The target is a thermonuclease family protein.

Target sequence: MTDETDLYFYKATVRRVVDGDTVDLDVDLGMKCHVHERIRFNNFDAPETYGVKKDSEEYQRGLAAKIELQTLLPVGREVFVKTFKDKTGKYGRYIAQIFTGGINVGEFMVSSGHEK

Starting nanobody (VHH) binder, numbered sequentially along the chain: QVQLVESGGGLVQAGGSLRLSCAASGSIFRIVRAGWYRQAPGKERELVAAILETGFTFYADSVKGRFTISRDNAKNTVYLQMNSLKPEDTAVYYCNFRVRESISSSGYYVSYWGKGTPVTVSS

All structures and binding effects described here were predicted from computer models rather than measured.

## Variant 1: position 58

Given tryptophan in place of Phe58, the variant was expected to fall short of its parent, the best design so far, in binding the target. In the binder's CDR2, Phe58 had packed against target Ile103, Glu107, Phe108 and Ser111. The larger indole may have fitted this mostly helical patch poorly, although the variant could not be placed reliably enough to tell.

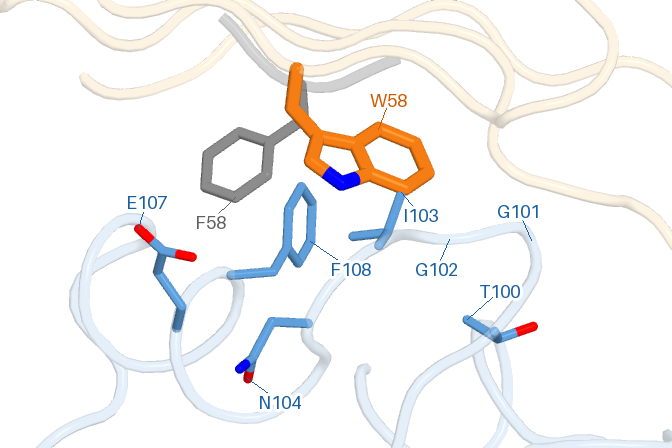
Tryptophan in place of Phe58, overlaid on the parent's pose near target Ile103, Glu107 and Phe108, with the old side chain gray, the new one orange and target residues blue. Here and below, any dashes link polar atoms that lie close in one sampled model; the description keeps to bonds found in a majority of the models.

## Variant 2: positions 33 and 56

The variant with leucine in place of Arg33 and tyrosine in place of Phe56 was predicted to bind less tightly than the parent, and its pose was uncertain. Arg33, in CDR1, had formed a salt bridge with target Glu68, hydrogen-bonded to Ser112 and lain against Phe108. Phe56, in CDR2, had made no lasting contact. Leucine cannot supply arginine's polar bonds, a plausible cost, but neither substitution was tested alone.

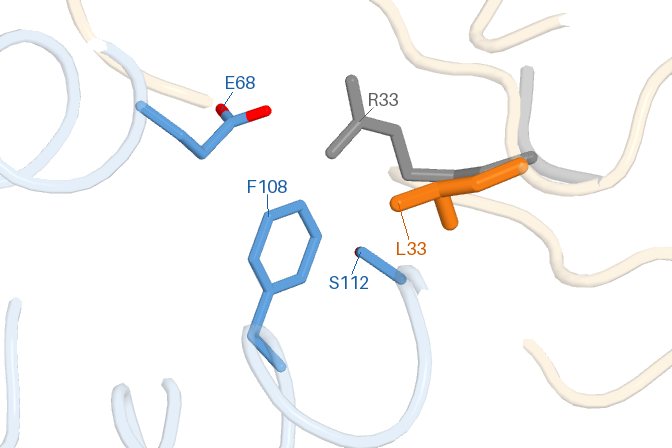
Leucine in place of Arg33, overlaid on the parent's pose beside target Glu68, Phe108 and Ser112.

## Variant 3: position 107

Carrying arginine in place of Gly107, the nanobody was probably a stronger binder than the parent. This CDR3 glycine had no persistent contact, whereas the arginine packed against target Arg61, and binder Trp113 also came to rest on target Thr71. Neighboring positive charges usually repel, but arginines can stack, and the added packing may have outweighed the repulsion. The variant became the parent.

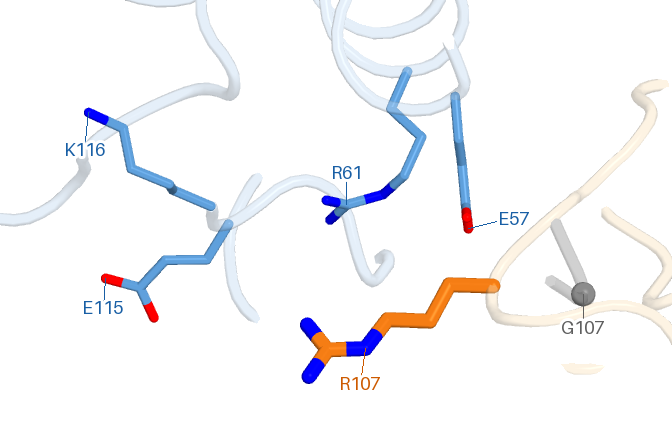
Arginine in place of Gly107, with target Glu57, Arg61, Glu115 and Lys116.

## Variant 4: position 52

Given isoleucine in place of Leu52, the variant was expected to fall far short of the parent in binding. The CDR2 leucine had rested on target Ser111, and no dependable pose emerged for its replacement. Isoleucine is equally large but branches nearer the backbone; the contacts did not explain so large an effect.

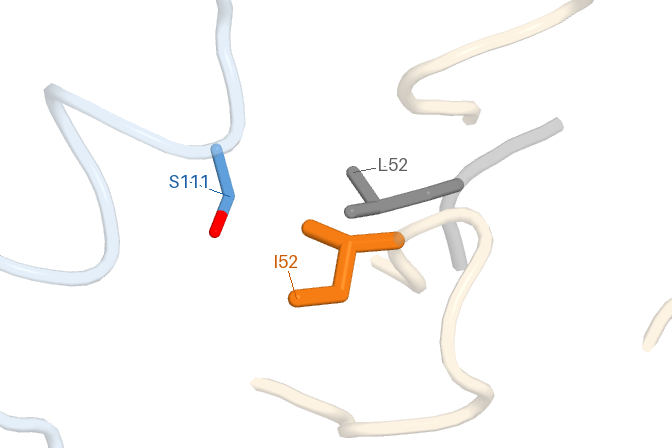
Isoleucine in place of Leu52, beside target Ser111.

## Variant 5: position 50

With glutamine in place of Ala50, the modelled binding was much weaker than the parent's. The methyl group of this CDR2 alanine had sat against target Phe108. A longer, polar side chain may have lacked both room and hydrogen-bond partners there, though the model settled on no clear arrangement.

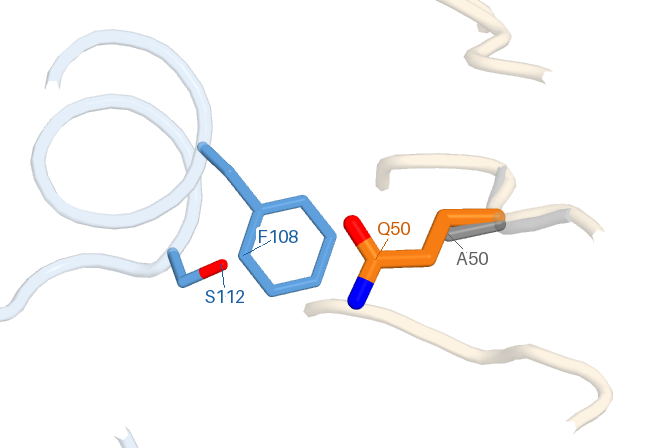
Glutamine in place of Ala50, overlaid on the parent's pose near target Phe108 and Ser112.

## Variant 6: position 52

Carrying valine in place of Leu52, the nanobody was probably a far weaker binder than the parent. Valine is shorter by one carbon and might have reached target Ser111 less well, but its placement was unreliable. Length could not be the whole explanation, since isoleucine had also fared badly in this parent.

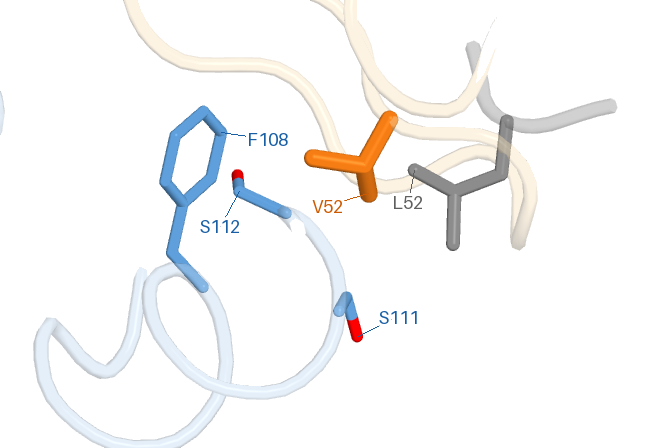
Valine in place of Leu52, with target Phe108, Ser111 and Ser112.

## Variant 7: position 58

Given lysine in place of Phe58, the variant was expected to trail the parent in binding by a wide margin. The parent's ring lay on target Glu107, Phe108 and Ser111. Lysine could in principle pair with the glutamate, but no convincing complex was obtained, suggesting that a flexible, charged chain was a poor substitute for a flat ring.

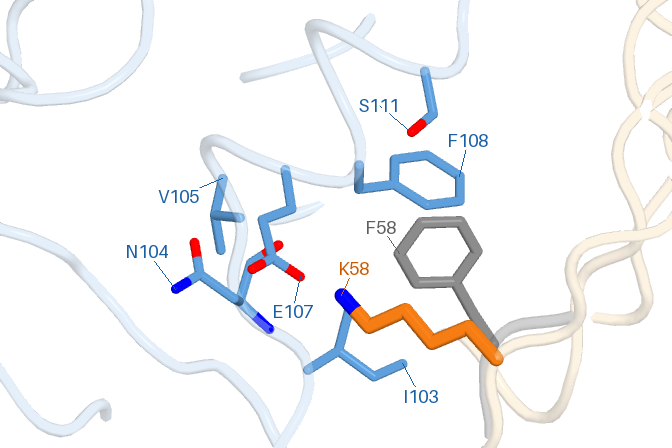
Lysine in place of Phe58, overlaid on the parent's pose near target Ile103, Glu107, Phe108 and Ser111.

## Variant 8: positions 52 and 98

The variant with isoleucine in place of Leu52 and glutamine in place of Arg98 was predicted to bind far less tightly than the parent, with no well-defined pose. Arg98, in CDR3, had packed against target Ser112 and His114, hydrogen-bonding to the serine's backbone and to the histidine. The shorter glutamine might not span that distance. However, isoleucine alone had already been very costly in this parent, so glutamine's effect remained unknown.

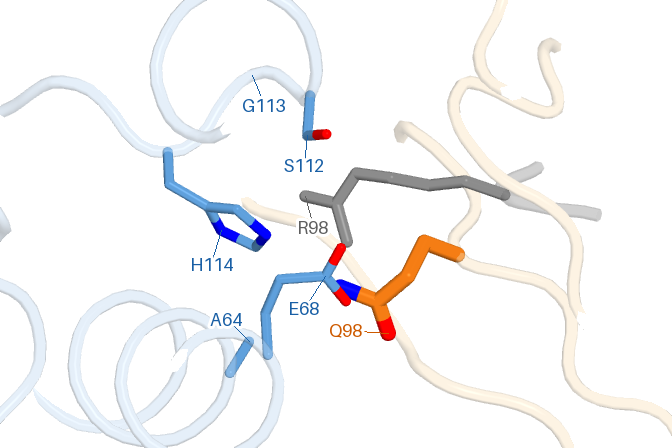
Glutamine in place of Arg98, with target Glu68, Ser112, Gly113 and His114.

## Variant 9: positions 56 and 104

Carrying lysine in place of Phe56 and glutamate in place of Ser104, the nanobody was probably a stronger binder than the parent. Neither original residue had engaged the target consistently. Lys56 formed a salt bridge with target Glu107 and a hydrogen bond to Ser111, while Glu104, in CDR3, stayed unengaged. Binder Glu44, in the framework, also gained a salt bridge with target Arg77. The lysine's charge suited its acidic neighbor, but the two substitutions were not separated, and both passed into the new parent.

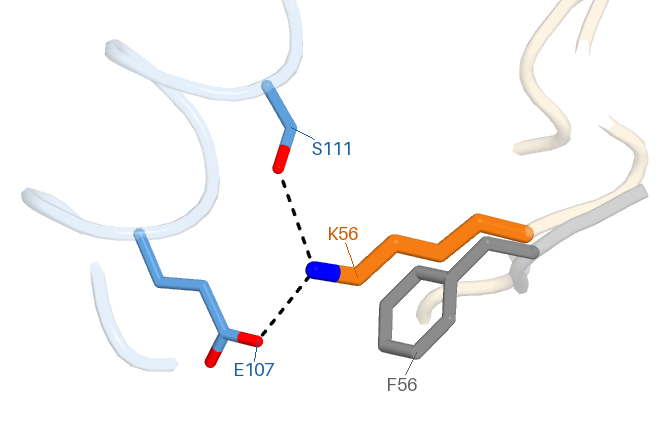
Lysine in place of Phe56, with target Glu107 and Ser111.

## Variant 10: positions 33 and 58

Given leucine in place of both Arg33 and Phe58, the variant was expected to fall well short of the parent in binding, and it could not be positioned with confidence. It lacked the charge that had paired with target Glu68 and the ring that had lain on target Phe108. Either loss might have mattered, and retaining hydrophobic character at position 58 did not rescue the combination.

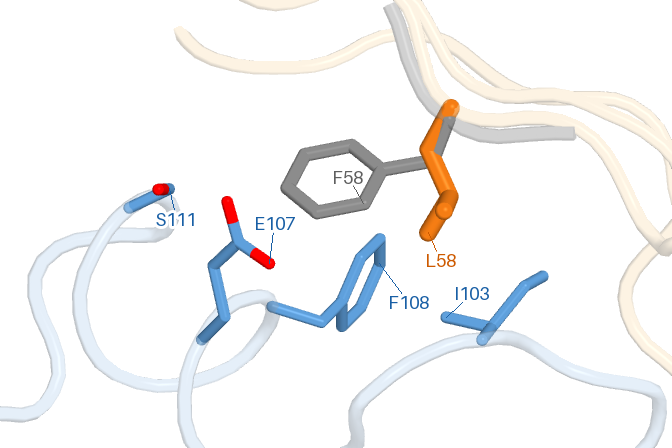
Leucine in place of Phe58, overlaid on the parent's pose near target Ile103, Glu107, Phe108 and Ser111.

## Variant 11: position 52

With histidine in place of Leu52, the binder was predicted to hold the target much less tightly than the parent did. Although histidine could in principle hydrogen-bond to target Ser111, no trustworthy pose supported this. Its rigid, polar ring may have fitted poorly where the leucine had packed.

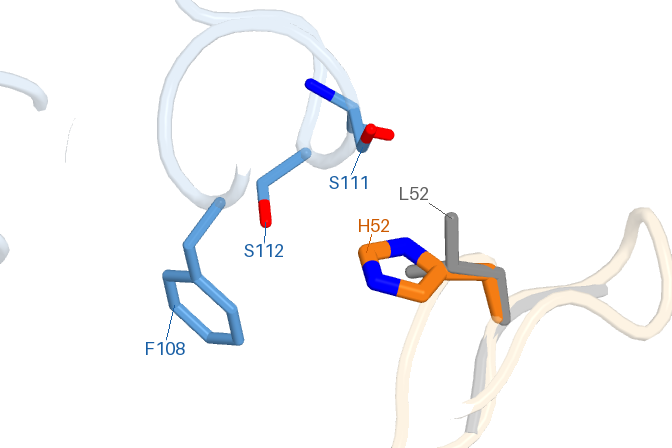
Histidine in place of Leu52, with target Phe108, Ser111 and Ser112.

## Variant 12: position 32

Carrying isoleucine in place of Val32, the nanobody was probably a stronger binder than the parent. The CDR1 valine had made no regular contact, and the longer isoleucine only grazed target Ser112. Binder Tyr109 regained the packing on target Gly113 seen in the starting design, while binder Glu44 lost its salt bridge with target Arg77. These shifts did not clearly explain the gain, which may have reflected a subtle adjustment of the loops. The substitution was kept.

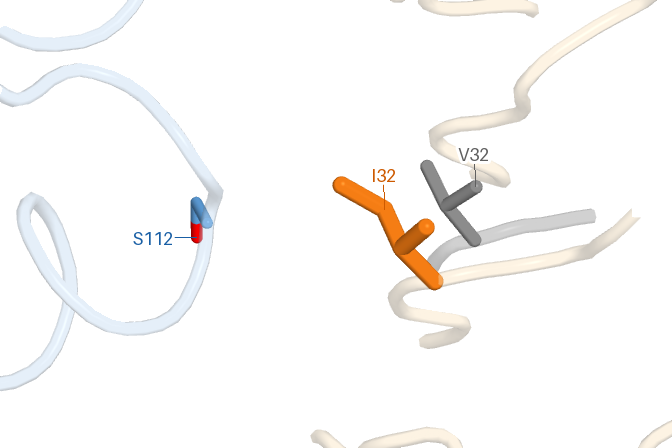
Isoleucine in place of Val32, beside target Ser112.

## Variant 13: positions 33 and 52

Given asparagine in place of Arg33 and tyrosine in place of Leu52, the variant was expected to lag far behind the parent in binding. Asparagine is too short and neutral to reproduce the salt bridge with target Glu68, and tyrosine may have crowded target Ser111. With the pose unresolved and both changes made together, neither could be singled out.

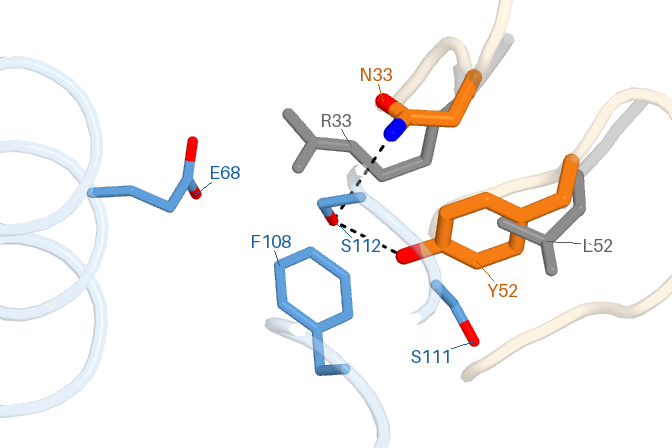
Asparagine in place of Arg33 and tyrosine in place of Leu52, with target Glu68, Phe108, Ser111 and Ser112.

## Variant 14: position 52

The variant with isoleucine in place of Leu52 was predicted to bind more tightly than the present parent, and it was carried forward. Isoleucine packed on target Ser111 just as leucine had, so the contacts offered no explanation. The same substitution had fared very badly in variant 4, before the binder acquired Ile32, Lys56 and Glu104. Those changes may have altered how the loops accommodated it, or the reversal may partly have reflected uncertainty in the predictions.

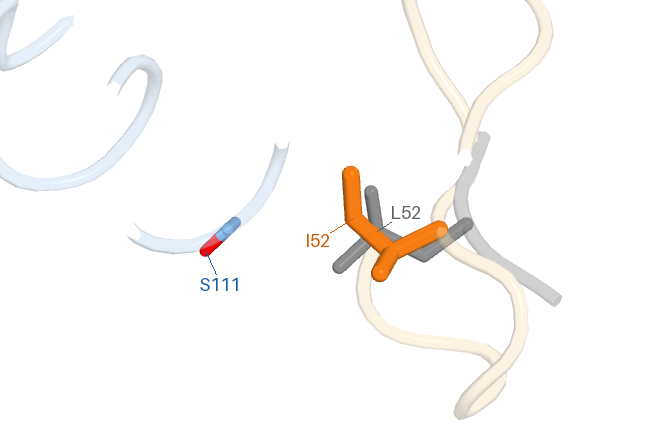
Isoleucine in place of Leu52, next to target Ser111.

## Variant 15: position 58

Carrying serine in place of Phe58, the nanobody was probably a much weaker binder than the parent. Its position on the target was left in doubt. A small hydroxyl side chain presumably could not cover the surface of target Glu107, Phe108 and Ser111 as the ring had.

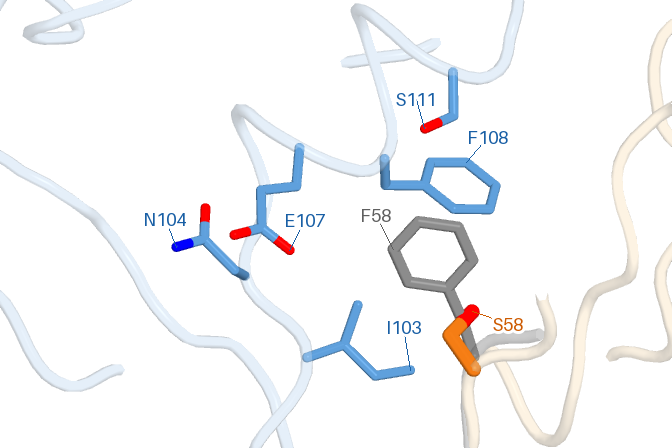
Serine in place of Phe58, overlaid on the parent's pose near target Ile103, Glu107, Phe108 and Ser111.

## Variant 16: position 58

Given asparagine in place of Phe58, the variant was expected to fall far short of the parent in binding, and again no firm pose was found. The amide is flat, but smaller and much more polar than the ring that had met target Phe108. Together with the other replacements, this suggested that the site favored both the size and the nonpolar face of phenylalanine.

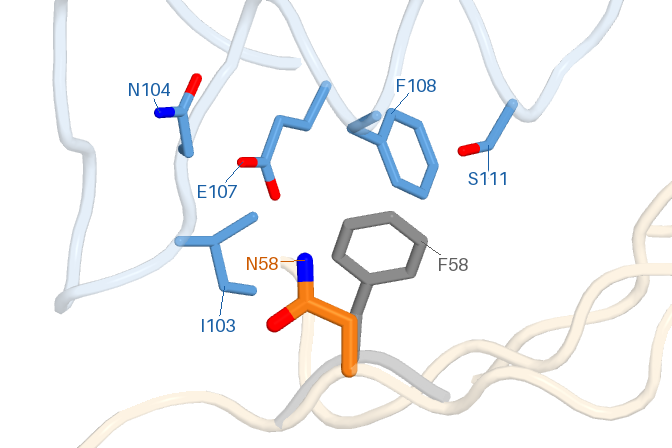
Asparagine in place of Phe58, overlaid on the parent's pose near target Ile103, Glu107, Phe108 and Ser111.

## The final design and the target's preferences

The best design was variant 14, which carried Ile32, Ile52, Lys56, Glu104 and Arg107. Its interface was modelled with confidence, and it was predicted to bind far better than the starting nanobody.

Final sequence: QVQLVESGGGLVQAGGSLRLSCAASGSIFRIIRAGWYRQAPGKERELVAAIIETGKTFYADSVKGRFTISRDNAKNTVYLQMNSLKPEDTAVYYCNFRVRESIESSRYYVSYWGKGTPVTVSS

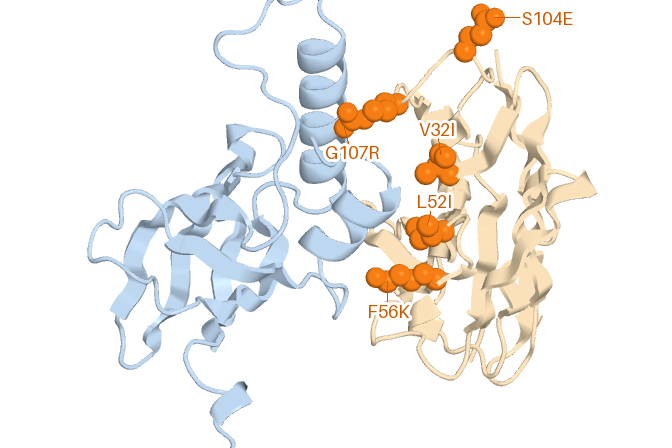
The final complex, with the target pale blue, the binder pale orange and side chains that differ from the start as orange spheres.

The predictions favored close nonpolar packing on the target helix bearing Phe108 and Ser111. On the binder, this meant phenylalanine at 58, a small alanine at 50, and leucine or isoleucine at 52, depending on the surrounding sequence. Framework residues Tyr37, Leu47 and Trp113 extended the packing toward target Thr71 and Leu72, although they were never varied.

Around this patch, the models favored long, basic side chains on the binder. Arg33 paired with target Glu68, Lys56 paired with target Glu107, and Arg98 reached target Ser112 and His114, though each was changed only alongside another position. Arg107 helped on its own, and in the final model it lay against target Arg61 and hydrogen-bonded to the backbone of target Glu115 and Lys116.

Most gains came where the original residue had not engaged the target, including the small extension to isoleucine at binder position 32. The predictions argued against replacing binder Phe58, putting a long polar residue at 50 or using valine or a ring at 52, and, less conclusively, against giving up Arg33.